A lysine on a helix of the target, a ParB-like nuclease domain-containing protein, sat at the centre of this site, with all three CDR loops of the starting nanobody gathered around it. Nothing was measured in the lab: the structures were computed, and each effect was judged from the predicted interface.

Target sequence: MAERKINTEIWLKNPRHSNYPAAADYLDLLLPRSRVQKIVAELKKEKTVLKKAKDILRASQLPLLPPENIHVKENIAKVKSGKKLSPVLLVRSERLIIADGYHRVCSIYYLSEDFDIPCRITDNR

Starting nanobody: QVQLVESGGGLVQTGGSLRLSCAASGRTFSEYDMGWFRQAPGKEREFVSSIFAGNGITFYANSVKGRFTISRDNAKNTVYLQMNSLKAEDTAVYYCAAEKSGGGLFDIPSNYDYWGQGTQVTVSS

The two are predicted to dock like this:
Amino acid sequence: MAERKINTEIWLKNPRHSNYPAAADYLDLLLPRSRVQKIVAELKKEKTVLKKAKDILRASQLPLLPPENIHVKENIAKVKSGKKLSPVLLVRSERLIIADGYHRVCSIYYLSEDFDIPCRITDNR
Amino acid sequence: QVQLVESGGGLVQTGGSLRLSCAASGRTFSEYDMGWFRQAPGKEREFVSSIFAGNGITFYANSVKGRFTISRDNAKNTVYLQMNSLKAEDTAVYYCAAEKSGGGLFDIPSNYDYWGQGTQVTVSS
């Protein structure tokens, strides 16, 4: 079987630098700052892996945002226009935390629940 | 304003092939997502295939995957549907549709602003 690869027509190969501060800002609501700093540093070191949109939503227990959500629409429009989305940042905890990219996951789900999403994943430690 | 004219329909035996064309008039064809839909007598119009404007990513209904191929030629303002391995259940009027590329879902007929007149495809044993 062929190995799955990042769809570079949809995705950047690596997360944008700005995604890490955005992930840190969100994680600060959940975890102590020293823990957040370690997690973000580990995310920067992780290799990008592929996870299906449906699996990310199920593991996070977050709802699928409606297609009318302005950010979901903006991401769908971005993909349709040939602009690329940034890979998603994930943290394993009691449930999967989407530290950055929740709207992007929902947007791709509407294209196909089985589409692969490039992610970087680390543990909550 | 966009006008769409389908051609290439006809009578074909099971297992045969047809190529549908949809010629678009109007400016900025390259900015439109294009779709093919079909409607059999007494049934609702159903999604067949679509192709995005910016990156050319394609989607297919499960019933046609592996048998049909959508493509577009922006220089000729034309979208094509290559239909192979035709079956009796493929018998329908096939419609070309266009939506200015944006955040809408690709498989919902009401999201498409412009429609062709349709071309009949009949598959006989």
């Amino acid at each position: 079987m062929a190995e799955r690869k990042i769809n570079t027509e949809i995705w950047l190969k690596n997360p944008r630098h700005s995604n890490y501060p955005a992930a840190a800002d969100y994680l600060d609501l959940l975890l102590p700052r020293s823990r957040v700093q370690k997690i973000v540093a580990e995310l920067k070191k992780e290799k990008t892996v592929l996870k299906k949109a449906k699996d990310i939503l199920r593991a996070s227990q977050l709802p699928l945002l409606p297609p009318e959500n302005i950010h979901v629409k903006e991401n769908i429009a971005k993909v349709k226009s040939g602009k690329k989305l940034s890979p998603v940042l994930l943290v394993r905890s009691e449930r999967l935390i989407i530290a950055d990219g929740y709207h992007r996951v929902c947007s791709i789900y509407y294209l196909s629940e089985d589409f692969d999403i490039p992610c970087r994943i680390t543990d909550n430690r | 304003q966009v006008q769409l004219v389908e051609s290439g329909g006809g009578l074909v035996q099971t297992g045969g092939s047809l190529r549908l064309s949809c010629a678009a008039s109007g400016r900025t064809f390259s900015e439109y997502d294009m779709g093919w839909f079909r409607q059999a007598p007494g049934k609702e119009r159903e999604f067949v295939s679509s192709i995005f404007a910016g990156n050319g990513i394609t989607f297919y209904a499960n019933s046609v995957k592996g048998r049909f191929t959508i493509s577009r030629d922006n220089a000729k303002n034309t979208v094509y549907l290559q239909m192979n391995s035709l079956k009796a259940e493929d018998t329908a009027v096939y419609y070309c549709a266009a939506e200015k590329s944006g955040g809408g879902l690709f498989d919902i007929p009401s999201n498409y602003d412009y429609w062709g007149q349709g071309t009949q495809v009949t598959v006989s044993s």

Numbered sequentially along each chain, with no antibody scheme, that lysine was target K80. The nanobody's D33 in CDR1 formed a salt bridge with it, F52 in CDR2 lay against it, and G54 in CDR2 and G102 and G104 in CDR3 hydrogen-bonded to it through their backbones. Binder N55 bonded to the backbone of target V79, while binder I57, F59, L105 and F106 covered a largely nonpolar surface made of target I10, P67, Y110, L111 and F115. Each round made substitutions in the incumbent, the best nanobody up to that point, and was compared with it.

Round 1 made S101Y in CDR3, where the serine only grazed target K80. Predicted affinity increased, and the variant became the incumbent. The tyrosine itself found no steady partner, but its surroundings shifted: binder E99 took over the K80 salt bridge from D33, F52 reached target V79, and N55 settled against target E9. Any benefit from the ring was therefore probably indirect, perhaps through the way the loop sat.

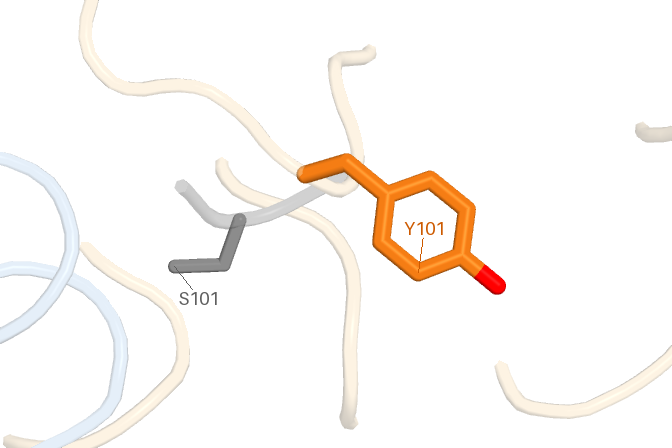
S101Y is shown with the old binder laid onto the new pose, the old side chain gray and the new one orange; target residues, blue in the close-ups, are too distant to be drawn here. Throughout, dashed lines are the polar contacts of just the one model drawn; the text counts only contacts that most of the models share.

Round 2 combined D33L with G103D. The aspartate rested against target K80, and the CDR3 glycine skimmed target K73, I76, A77 and K80. Predicted binding was much weaker, and the pair was dropped. No reliable pose emerged, so there were no new contacts to read. Leucine may have been too greasy a neighbour for the lysine's charge, or the new aspartate may have crowded the helix.

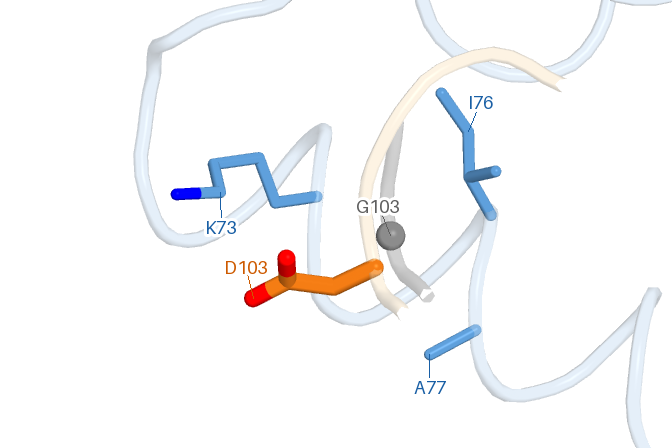
Binder G103D is shown with target K73, I76 and A77.

In round 3 the substitutions were F52Y and G104T. The phenylalanine touched target V79, K80 and L111, while the glycine's backbone bonded to K80. Predicted affinity decreased sharply, and the nanobody could not be placed with confidence. A hydroxyl is costly to bury without a partner, and a branched threonine resists backbone shapes that glycine adopts easily. Either could have been responsible.

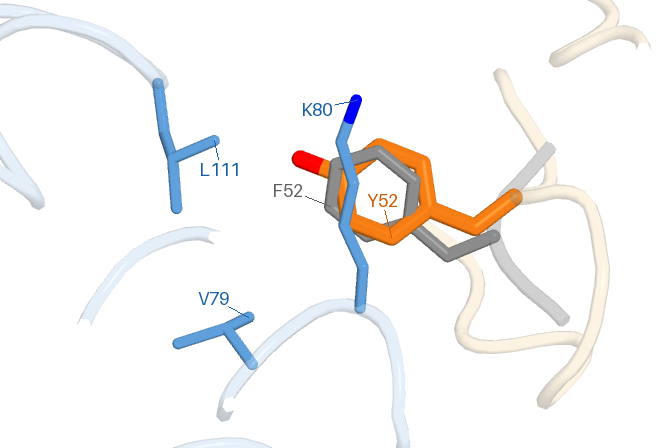
Binder F52Y appears beside target V79, K80 and L111.

Round 4 paired D33N with I57L in CDR2. The aspartate still lay against target K80, without its salt bridge, and the isoleucine contacted target E9 and I10. Predicted binding was stronger, and both substitutions were carried forward alongside Y101. N33 stayed against K80, and L57 kept I10 but let go of E9. With binder E99 already pairing with the lysine, a second acid may have been superfluous, or leucine may have fitted I10 better. The contacts did not settle which mattered.

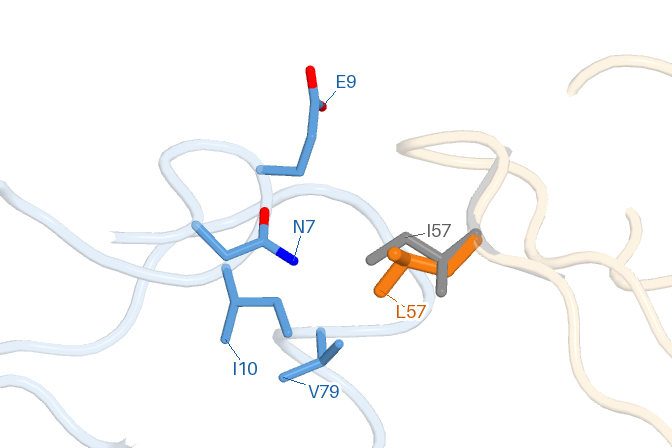
Binder I57L is shown with target N7, E9, I10 and V79.

Round 5 introduced G103K and L105Y in CDR3. The glycine brushed the target helix from K73 to K80, and the leucine nestled against target P67 and Y110. The result was a large decrease in predicted affinity, with no dependable pose. The new lysine would have brought bulk and positive charge close to two target lysines, and tyrosine may have been too large or polar for the leucine's place.

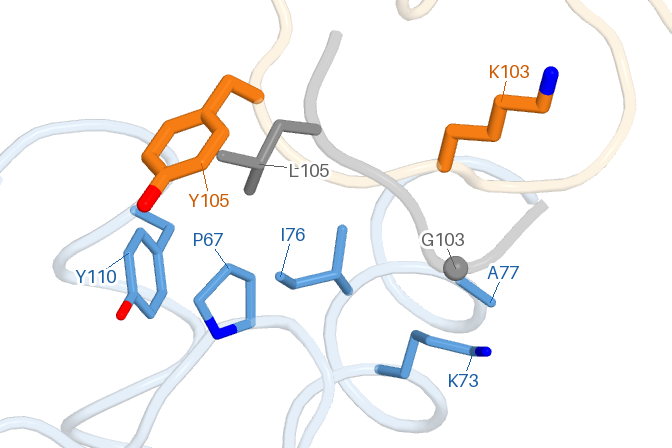
Binder L105Y and G103K are shown with target P67, K73, I76, A77 and Y110.

Round 6 coupled L105Y with N33Y, replacing the leucine on target P67 and Y110 and the asparagine on target K80. Predicted binding was far weaker, and the complex could not be modelled reliably. Two heavy losses sharing L105Y cast suspicion on it, although it was never tested alone, and a ring at binder position 33 could also have crowded the lysine.

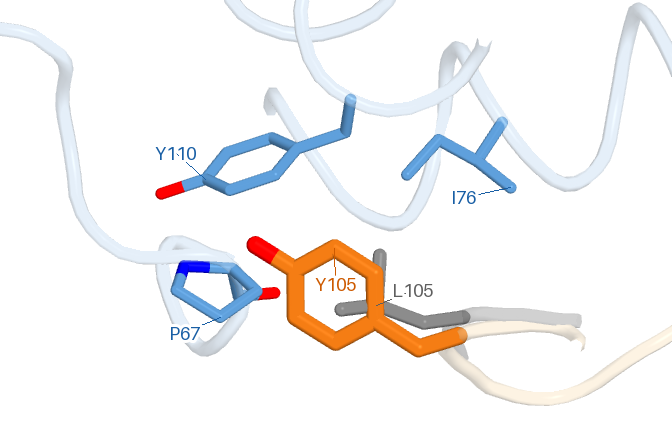
Binder L105Y is shown with target P67, I76 and Y110, the variant laid onto the earlier design's pose.

Round 7 tried G54P with Y101L. The glycine shared a backbone-to-backbone hydrogen bond with target K80, and in this incumbent the tyrosine leaned on target S81. Predicted affinity decreased, so neither was kept. P54 lay against target K80, S81 and G82 without the hydrogen bond, L101 touched K80 and S81, and binder N33 slipped off K80. Proline, which is rigid and lacks an amide hydrogen, may have distorted this part of CDR2, though the leucine could have contributed.

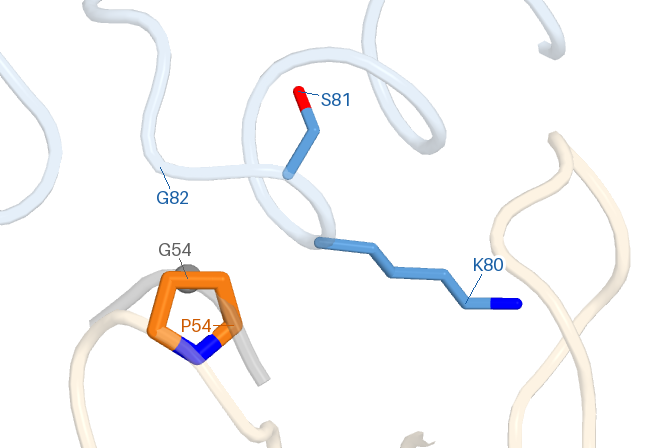
Binder G54P appears with target K80, S81 and G82.

Round 8 made G54A, at the same glycine bonded to target K80, together with F106Y, at a CDR3 ring resting on target L111. Predicted binding was essentially unchanged, and the incumbent stayed. A54 touched target S81 in place of the bond to K80, and binder N33 again lost the lysine. Y106 remained on L111 and added a hydrogen bond to its backbone. A gain may have offset a loss, or both substitutions may have been nearly neutral.

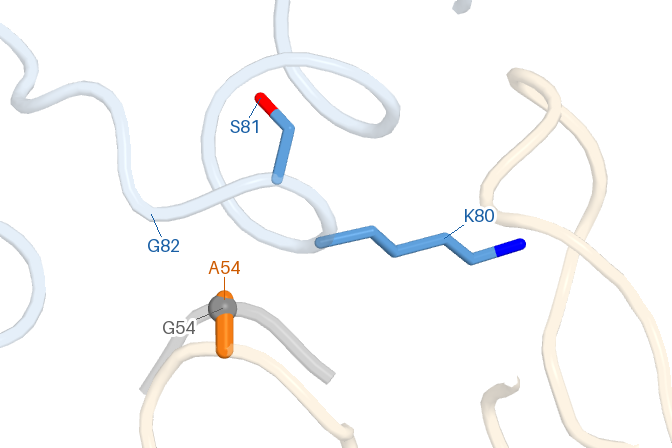
Binder G54A is shown with target K80, S81 and G82.

In round 9, N33D was joined by G102L. Both old residues engaged target K80, the asparagine by packing and the glycine through its backbone. Predicted binding came out weaker. Yet D33 regained its salt bridge and L102 preserved the backbone bond, so the contacts did not explain the decline. The result was consistent with a preference for neutral asparagine at position 33, but leucine might equally have strained CDR3.

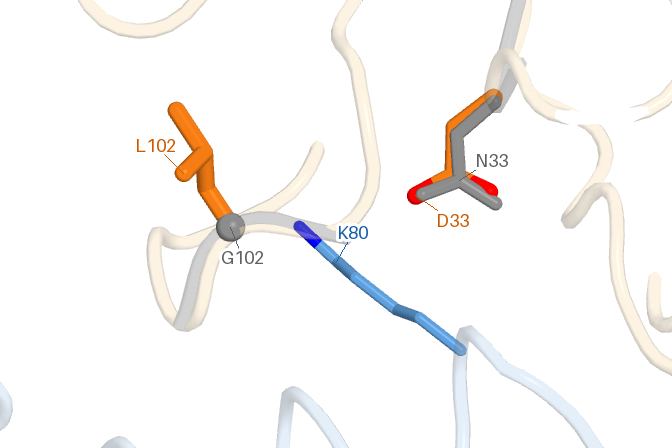
Binder G102L and N33D are shown with target K80.

Round 10 changed a single CDR2 residue, F59I, whose ring spanned target L111 and F115. Predicted affinity decreased steeply. The isoleucine hardly reached L111 and lost F115 altogether, and a new hydrogen bond from binder N55 to the backbone of target E9 did not compensate. Here the loss belonged to one substitution. Hydrophobicity alone was apparently insufficient, and this patch seemed to need the reach and flat face of an aromatic ring.

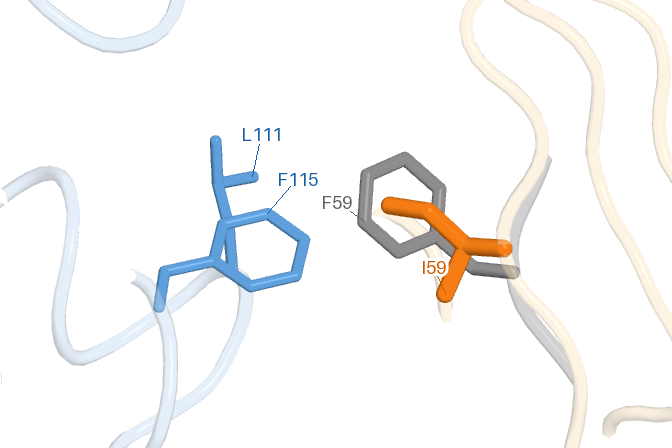
Binder F59I appears beside target L111 and F115.

Round 11 brought together G54Y and L105V, altering the glycine bonded to target K80 and the leucine against target P67 and Y110. Much weaker binding was predicted. Y54 rested on target S81 with no bond to K80, and V105 held Y110 but no longer reached P67. Valine was plausibly too short to bridge the two, although its cost could not be separated from that of replacing the glycine.

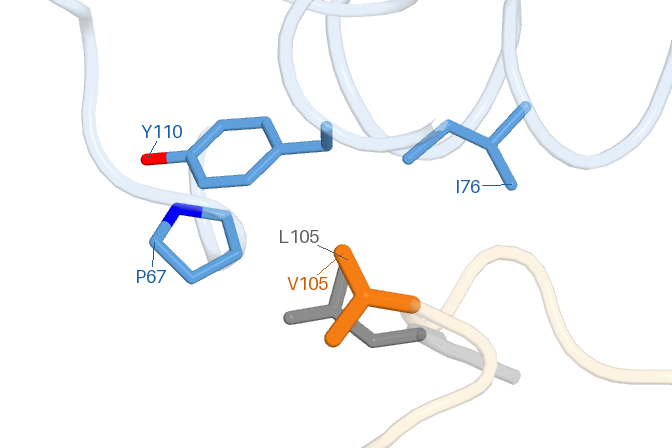
Binder L105V is shown with target P67, I76 and Y110.

Round 12 substituted the neighbours G104W and L105E, where the glycine's backbone bonded to target K80 and the leucine covered target P67 and Y110. Predicted affinity decreased greatly, leaving no trustworthy pose to inspect. Tryptophan may have found no room so near the lysine, and glutamate would have pressed a charge against a largely nonpolar surface.

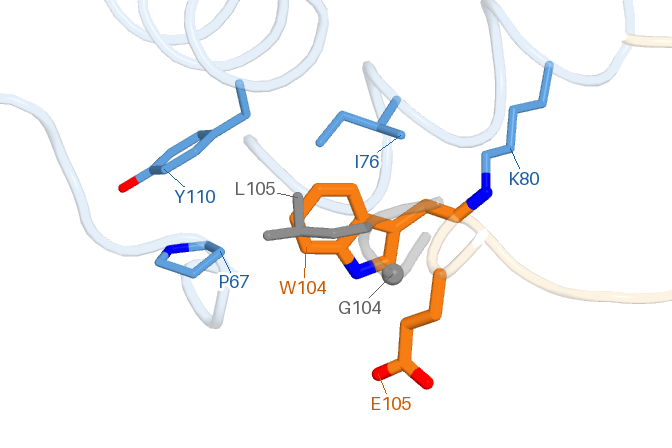
Binder G104W and L105E are shown with target P67, I76, K80 and Y110.

Round 13 tested Y101W alone, at the tyrosine lying on target S81. Predicted affinity held about level, and the tyrosine was retained. Tryptophan touched target K80 as well as S81, so extra aromatic surface at this position seemed to be tolerated without offering any advantage.

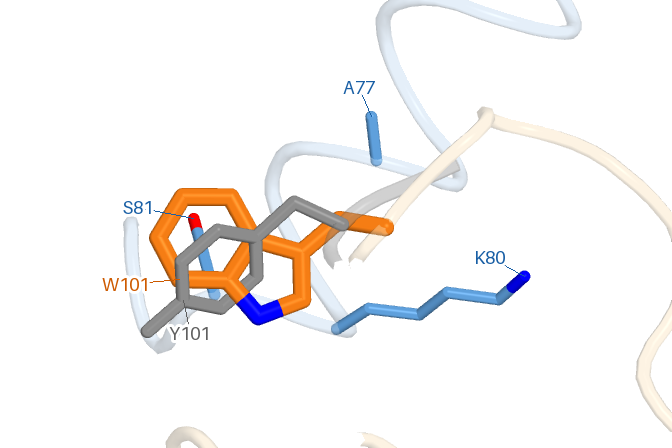
Binder Y101W appears with target A77, K80 and S81.

Round 14 made Y101N and I108V, both in CDR3. The tyrosine contacted target S81, whereas the isoleucine had no consistent contact with the target. Predicted binding was stronger, and this variant became the incumbent. N101 lay against target A77 and K80 and hydrogen-bonded to the backbone of A77, while binder G102 gave up its bond to K80. V108 had no steady target partner either. A short amide able to reach the helix backbone was an attractive explanation, but valine might have helped by adjusting the loop from within.

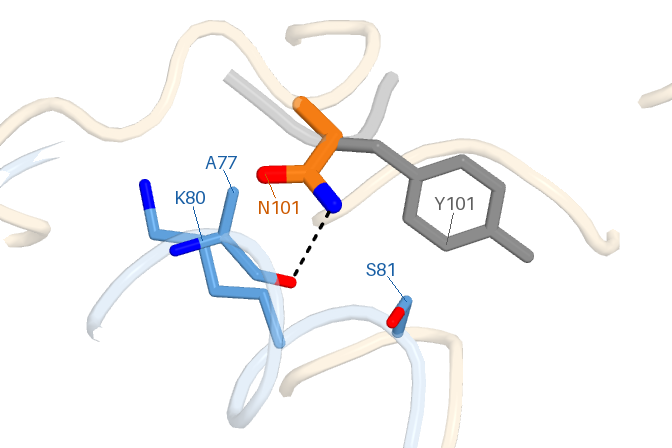
Binder Y101N is shown with target A77, K80 and S81.

Round 15 replaced adjacent glycines with G102D and G103H. The first now only brushed target K73, and the second lightly touched target K73, I76, A77 and K80. Predicted affinity decreased, and the incumbent stood. Both new residues merely grazed K73, and the aspartate formed no salt bridge with it. The loop may have lost some of its freedom to follow the helix while gaining nothing in return.

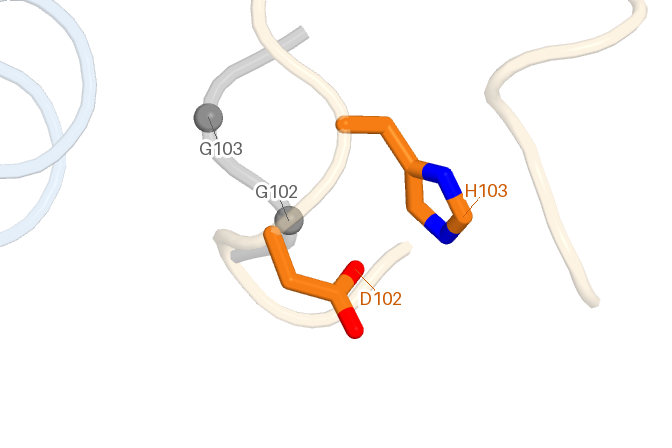
Binder G103H and G102D are shown with the old binder laid onto the new pose, with no target residue near enough to be drawn.

The best design overall came from round 14 and differed from the start by D33N, I57L, S101N and I108V. Its predicted binding was far stronger than that of the starting nanobody, and its interface was modelled with confidence.

Final nanobody: QVQLVESGGGLVQTGGSLRLSCAASGRTFSEYNMGWFRQAPGKEREFVSSIFAGNGLTFYANSVKGRFTISRDNAKNTVYLQMNSLKAEDTAVYYCAAEKNGGGLFDVPSNYDYWGQGTQVTVSS

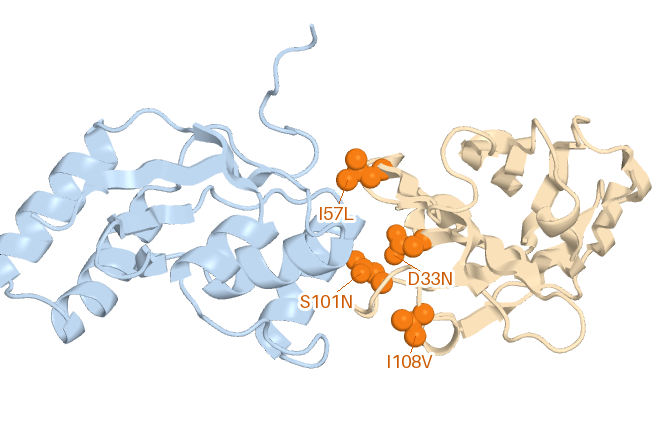
The whole final complex is shown with the target pale blue, the binder pale orange and the side chains that differ from the start as orange spheres.

Taken together, the predictions favored a binder that enclosed target K80 with mixed chemistry: a salt bridge from E99, the ring of F52, a neutral amide at position 33, and backbone hydrogen bonds from G54 and G104. Binder position 101 accepted large aromatics, but the best design had an asparagine there, bonded to the backbone of target A77, just as binder N55 bonded to that of target V79. Around this centre they favored nonpolar side chains of matching shape: phenylalanine at 59 across target L111 and F115, leucine at 105 across target P67 and Y110, leucine at 57 on target I10, and an aromatic ring at 106 on target L111.

The clearest thing to avoid was trading the ring at binder position 59 for a smaller branched side chain. The other warnings came from paired substitutions and were less certain. Predicted binding was weaker in every variant that replaced L105, put a bulky hydrophobic residue at 33, added a hydroxyl to F52, went beyond alanine at 54, or gave a side chain to any of the glycines from 102 to 104. Adding acids near the target's lysines brought no predicted gain, and where CDR3 ran closest along the helix, the predictions favored leaving those glycines in place.